# Fitting a minibinder to an OsmC family peroxiredoxin

This site on an OsmC family peroxiredoxin from Bacteroidota poses a problem of mixed chemistry. Its helices expose hydrophobic side chains among polar and positively charged ones, so a binder has to cover nonpolar surface while leaving the charges either paired or in water. All structures and binding effects described here come from computation, not measurement.

Target sequence: MTKVTANNGKENYLVEIHSPSGNRIIADEPEEKGGQDKGFSPKELLASALAACTSATVRIFCNRKEWDAKNVHVEIELVEEEGKTIFNRKLQLEGNLDETQRHTLLNVANACPIHKILTHAITVETTLV

Starting binder, 63 residues: SSLDDMVEEAAEDAEFFMEFYGMDEDDAVETVANMYEDRFDGDEDLMEEFTDRLREVIKEKLQ

In silico complex, binder last:
Amino acid sequence: MTKVTANNGKENYLVEIHSPSGNRIIADEPEEKGGQDKGFSPKELLASALAACTSATVRIFCNRKEWDAKNVHVEIELVEEEGKTIFNRKLQLEGNLDETQRHTLLNVANACPIHKILTHAITVETTLV
Amino acid sequence: SSLDDMVEEAAEDAEFFMEFYGMDEDDAVETVANMYEDRFDGDEDLMEEFTDRLREVIKEKLQ
């Protein structure tokens, strides 16, 4: 089970988020949206989850195979259209990798758990306690 | 055969995802089959045979 807690005091958009083990991040918004740009926006956090998951999956797969991936670079762009959200993911691999290895790694990106969550039906249940 | 070798390689990849990400058998087989999709060059019959054999190998490893 994955759990986080988020607390806002009185400032618009400013949110402190904690993991159960004590890791901490700050969420905010840029000034043009009324924030103070003190942390990632919520949509940037969503894109970051996919970026981190993709990067780690590719890296760990390469390490297990002993494939020479010197750098794994991931760019995520969120594009919102009527009725849908598109995650454009770009993967750039530096290292001594042949064409077959590069095509395999492109598909390995799809194996990450966040990719699977985002491409299946999602339910959000809310309670007031 | 090269198909036999590919199934063995794919089974190792599936075991990795089952162990590392906690995927169940069906998810791991589907994930790994998609990873190898390009190697079949659109041959749907070969892809189906590969996937079926992959599932059999994974079942044997879990016993």

At the start, binder helix 1 lays Phe16, Phe17, Phe20 and Tyr21 across target Thr57, Ile60, Phe61, Ala111 and Pro113, while binder Glu9 and Asp13 supply salt bridges to the target's Arg64 and Lys65 pair. Helix 2 meets the target between Thr104 and Lys116. Each mutant is built on, and compared with, the incumbent, the best design so far.

## 1. p.Phe20Met

p.Phe20Met leaves predicted binding essentially unchanged. Methionine rests against target Ile60 as phenylalanine does, suggesting that this contact needs no aromatic ring. The starting design remains the incumbent.

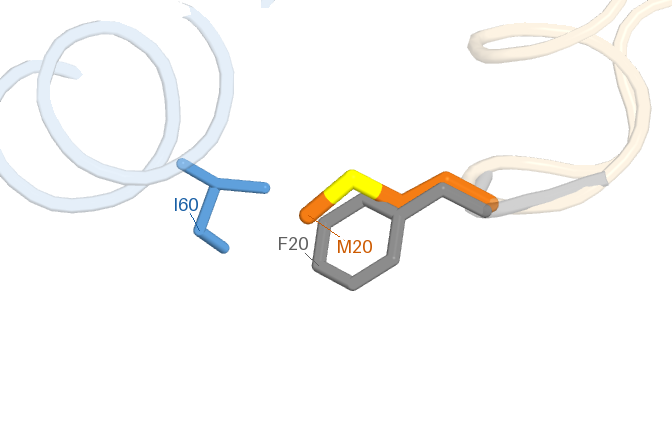
p.Phe20Met beside target Ile60, with the old side chain gray, the new one orange and target residues blue. In every panel, a dashed line is a polar contact in that particular model; the text goes by what most predictions agree on, which may be fewer bonds.

## 2. p.Asp13Tyr + p.Phe20Trp + p.Arg39Gln

When p.Asp13Tyr + p.Phe20Trp + p.Arg39Gln is introduced, predicted binding weakens, and the set is dropped. The mutant cannot be placed reliably on the target, so its contacts are unknown. Tyrosine cannot reproduce the salt bridges from binder Asp13 to target Arg64 and Lys65, a plausible cost that is not tested alone.

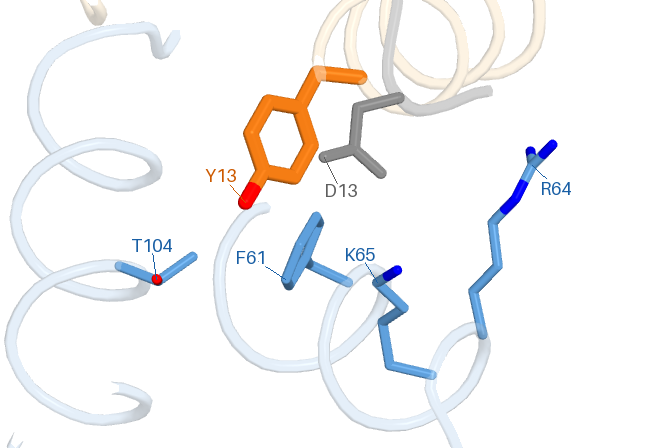
p.Asp13Tyr with target Phe61, Arg64, Lys65 and Thr104.

## 3. p.Glu12Met + p.Phe20Gly + p.Asp27Glu

Should p.Glu12Met + p.Phe20Gly + p.Asp27Glu be adopted, the target is expected to be held more weakly. Binder Glu27 gains a salt bridge to target Lys116 and position 12 stays marginal, but Gly20 loses target Ile60. That loss, with glycine's poor helix propensity, may outweigh the new ion pair. The incumbent stays.

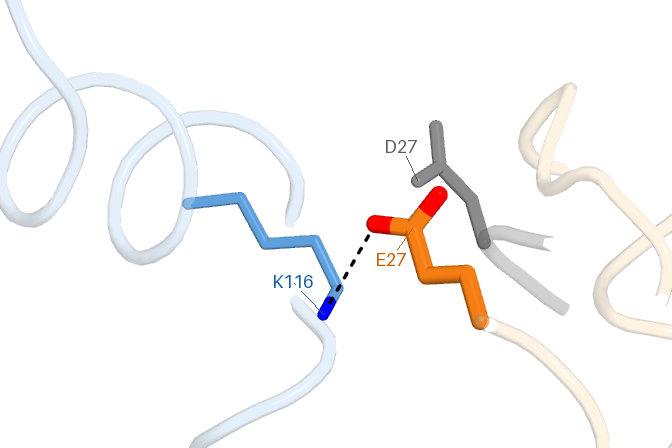
p.Asp27Glu with target Lys116.

## 4. p.Tyr21Phe + p.Glu37Gly + p.Arg39Gln

If the binder is given p.Tyr21Phe + p.Glu37Gly + p.Arg39Gln, it is predicted to bind about as well. Binder positions 21 and 39 lose hydrogen bonds to target Thr57 and Thr104 respectively, while the ring at 21 keeps its neighbours and adds target Ile60. Those bonds seem dispensable or compensated. Nothing is carried forward.

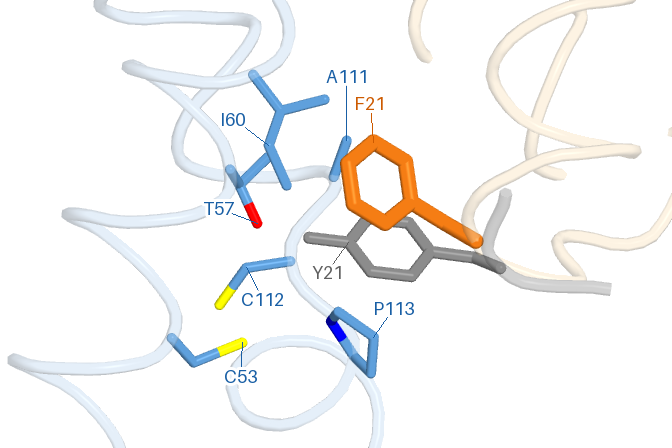
p.Tyr21Phe among target residues including Thr57, Ile60 and Pro113.

## 5. p.Asp38Ile

p.Asp38Ile strengthens predicted binding and is kept. On helix 2, aspartate only grazes target His103 and Asn107, whereas isoleucine settles against His103. Binder Met35 also gains target Thr104. The benefit may come from nonpolar contact with the histidine ring, or from removing a poorly partnered charge.

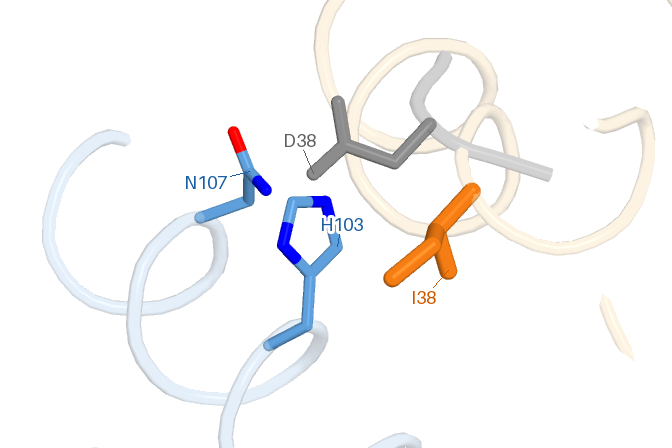
p.Asp38Ile with target His103 and Asn107.

## 6. p.Glu12Ile + p.Phe20Ile + p.Met35Leu

When p.Glu12Ile + p.Phe20Ile + p.Met35Leu enters the incumbent, modelled binding weakens. Binder Ile20 hardly reaches target Ile60, Leu35 loses target Thr104, and position 12 remains peripheral. The branched replacements may lack reach, though the blame cannot be divided. The set is discarded.

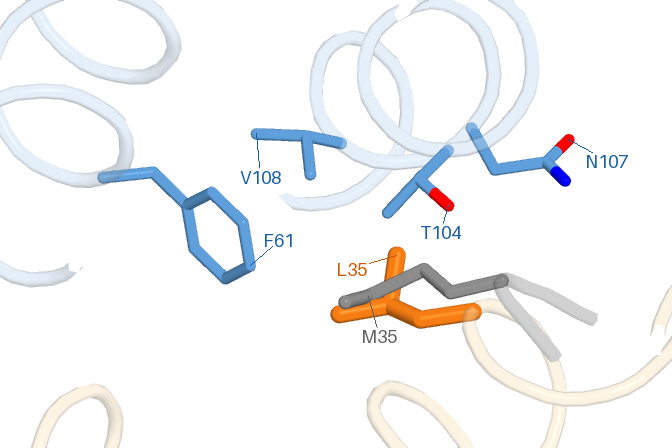
p.Met35Leu with target Phe61, Thr104, Asn107 and Val108.

## 7. p.Phe17Ile

Should p.Phe17Ile be adopted, the predicted hold on the target weakens. The binder's phenylalanine spans target Phe61 and Ala111, while isoleucine merely brushes Ala111. Hydrophobicity alone appears insufficient without the ring's reach and shape, and Phe17 stays.

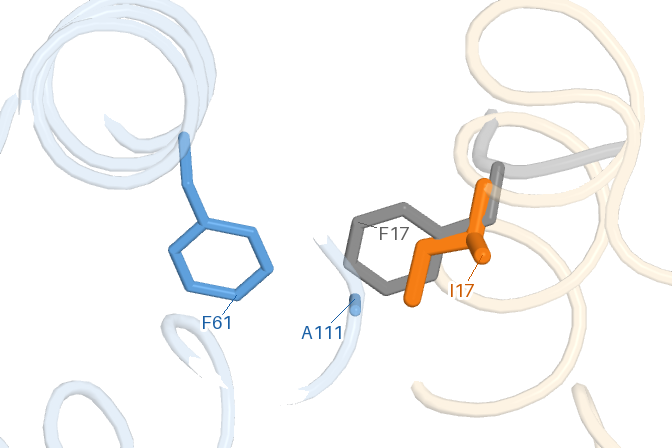
p.Phe17Ile with target Phe61 and Ala111.

## 8. p.Phe16Trp + p.Asp27Glu + p.Thr31Leu

Given p.Phe16Trp + p.Asp27Glu + p.Thr31Leu, the binder is expected to bind better, and all three are kept. The larger ring of Trp16 adds target Phe61 to Ile60 and Arg64. The longer Glu27 forms a salt bridge with target Lys116, while Leu31 gives up a hydrogen bond to that lysine but retains target Ala111. The gain belongs to the set, and comes despite binder Phe20 leaving target Ile60 and binder Tyr21 losing its hydrogen bond to target Thr57.

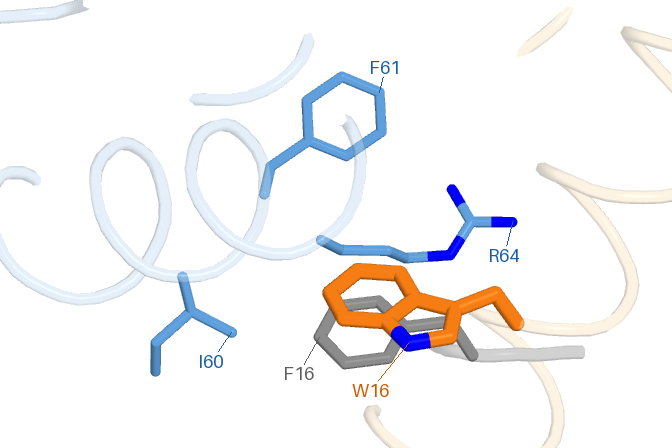
p.Phe16Trp with target Ile60, Phe61 and Arg64.

## 9. p.Phe20Arg + p.Ile58Leu

p.Phe20Arg + p.Ile58Leu strengthens computed binding, giving a new incumbent. Binder Arg20 recovers the contact with target Ile60, presumably through its aliphatic stem. Position 58, on helix 3, has no lasting target contact before or after, but an indirect contribution is possible.

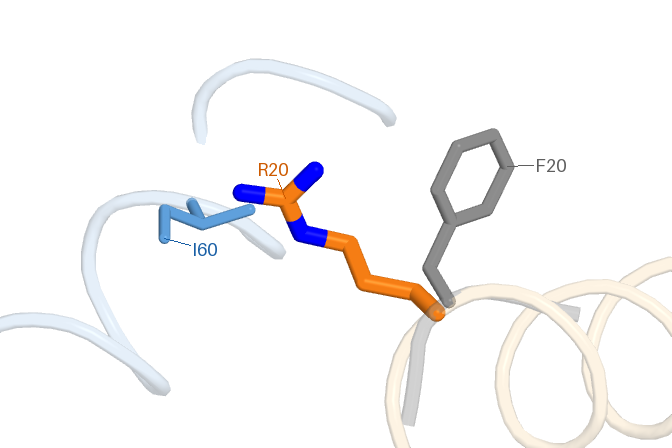
p.Phe20Arg with target Ile60.

## 10. p.Trp16Phe + p.Leu31Thr

When p.Trp16Phe + p.Leu31Thr is introduced, predicted binding is greatly weakened, so neither reversion is kept. Binder position 16 loses target Phe61, and restored hydrogen bonds to target Lys116 and Thr57 do not compensate. Since binder Glu27 is still present, Trp16, Leu31 or both appear important.

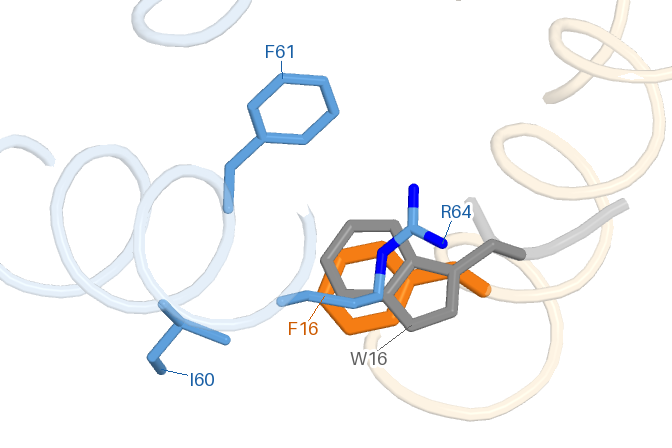
p.Trp16Phe with target Ile60, Phe61 and Arg64.

## 11. p.Arg20Ile + p.Ile38Ser

Should p.Arg20Ile + p.Ile38Ser be adopted, the target is predicted to be held about equally tightly. Binder Ile20 only skims target Ile60, and Ser38 surrenders most of the incumbent's contact with target Glu99, Thr100 and His103. New contacts from binder Tyr21 and Leu31 may compensate, or the earlier gain at 38 may owe more to removing aspartate than to adding isoleucine. The incumbent stands.

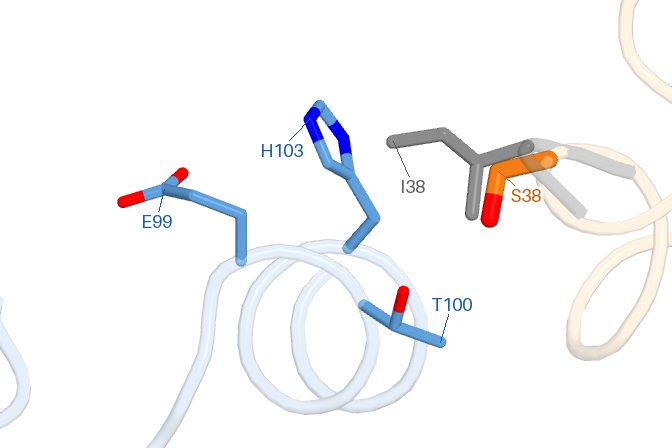
p.Ile38Ser with target Glu99, Thr100 and His103.

## 12. p.Glu12His + p.Arg39Gly

If the binder receives p.Glu12His + p.Arg39Gly, it is expected to bind worse. Position 12 still only grazes target Arg64, while Gly39 loses the arginine's contact with target Thr100 and may loosen helix 2. Neither effect is isolated, and the pair is dropped.

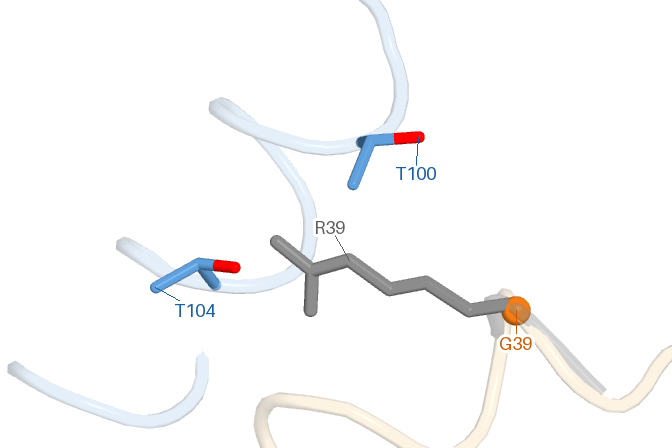
p.Arg39Gly with target Thr100 and Thr104.

## 13. p.Trp16Ile

p.Trp16Ile sharply weakens predicted binding and is rejected. Isoleucine keeps target Arg64 but loses Ile60 and Phe61, and binder Asp13 loses its salt bridge to Arg64. A short, branched side chain apparently cannot cover the surface that the indole does.

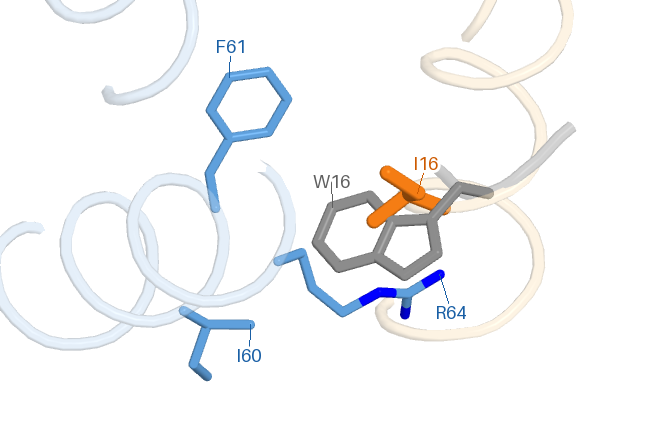
p.Trp16Ile with target Ile60, Phe61 and Arg64.

## 14. p.Trp16Met

When p.Trp16Met is introduced, modelled binding falls steeply. Methionine reaches target Phe61 and Arg64 but misses Ile60. Touching Phe61 is therefore not enough, and a broad ring spanning both hydrophobic residues seems to matter. Binder Trp16 stays.

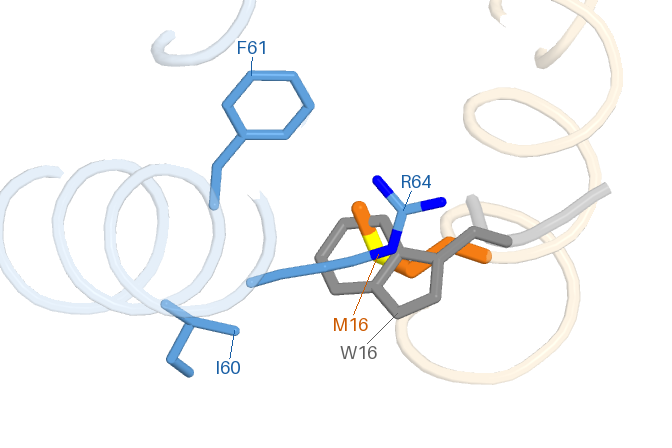
p.Trp16Met with target Ile60, Phe61 and Arg64.

## 15. p.Trp16Gln

Should p.Trp16Gln be adopted, a weaker hold on the target is predicted. Glutamine retains target Arg64 while losing Ile60 and Phe61. The contacts do not clearly explain why this polar residue costs less than isoleucine or methionine. It is not kept.

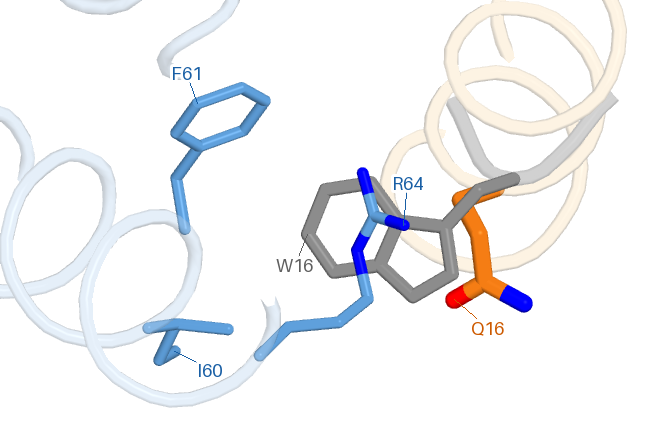
p.Trp16Gln with target Ile60, Phe61 and Arg64.

## 16. p.Glu48Gln

If the binder is given p.Glu48Gln, it is expected to bind much as before. Neither side chain at this helix 3 position steadily engages the target, which probably explains why the charge matters little. The incumbent is retained.

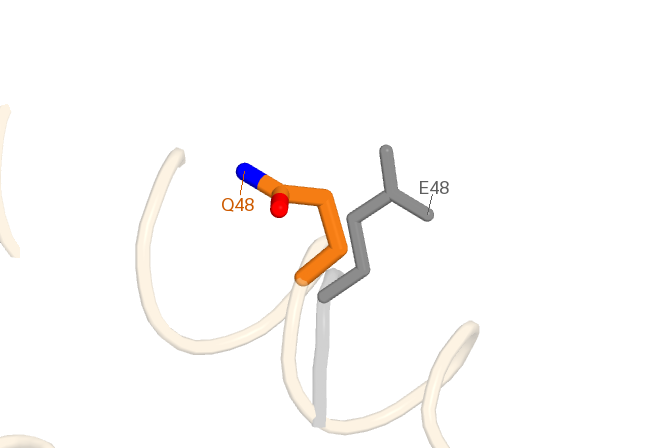
p.Glu48Gln, with no target residue near enough to draw.

## 17. p.Tyr36Phe + p.Glu37Asp

p.Tyr36Phe + p.Glu37Asp strengthens predicted binding, and both are kept. Binder Asp37 hydrogen-bonds to target His103, which glutamate only brushes, while Phe36 gives up a glancing contact with target Lys65. Binder Asn34 gains a backbone hydrogen bond with His103, and binder Leu31 closes on target Asn107. Helix 2 may be better seated, though neither replacement can be credited alone.

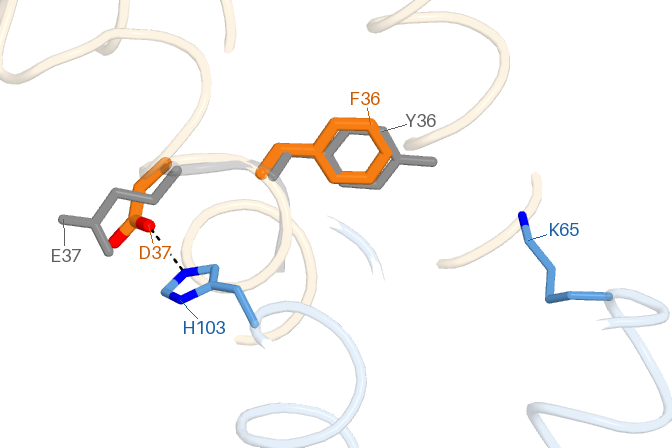
p.Tyr36Phe + p.Glu37Asp with target Lys65 and His103.

## The resulting design and what the site favors

Mutant 17 is the best design overall, with far better predicted binding than the start and a confidently modelled interface. It carries p.Phe16Trp + p.Phe20Arg + p.Asp27Glu + p.Thr31Leu + p.Tyr36Phe + p.Glu37Asp + p.Asp38Ile + p.Ile58Leu.

Final sequence: SSLDDMVEEAAEDAEWFMERYGMDEDEAVELVANMFDIRFDGDEDLMEEFTDRLREVLKEKLQ

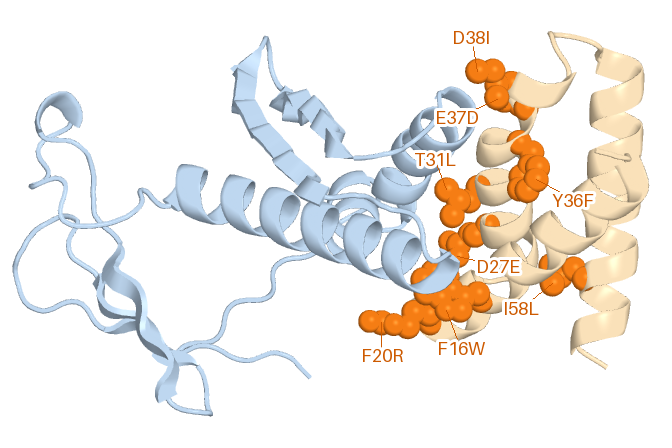
The whole final complex, with the target pale blue, the binder pale orange and side chains that differ from the start as orange spheres.

The predictions most clearly favor large aromatics on binder helix 1: tryptophan at 16 across target Ile60, Phe61 and Arg64, and phenylalanine at 17 against target Phe61, Val108 and Ala111. Around them, binder acids at 9, 13 and 27 pair with the target's basic Arg64, Lys65 and Lys116, although none is tested alone. Binder position 20 accepts several side chains near target Ile60, and 21 appears to accept tyrosine or phenylalanine.

On helix 2, the favored design sets Leu31 against target Asn107, Met35 against target Phe61, Thr104 and Val108, and a hydrogen-bonding Asp37 and uncharged residue 38 beside target His103. The predictions argue against smaller side chains at binder positions 16 and 17 and against aspartate at 38. With less certainty, because the replacements come in sets, they also disfavor glycine at 20 or 39, leucine at 35 and loss of the acid at 13.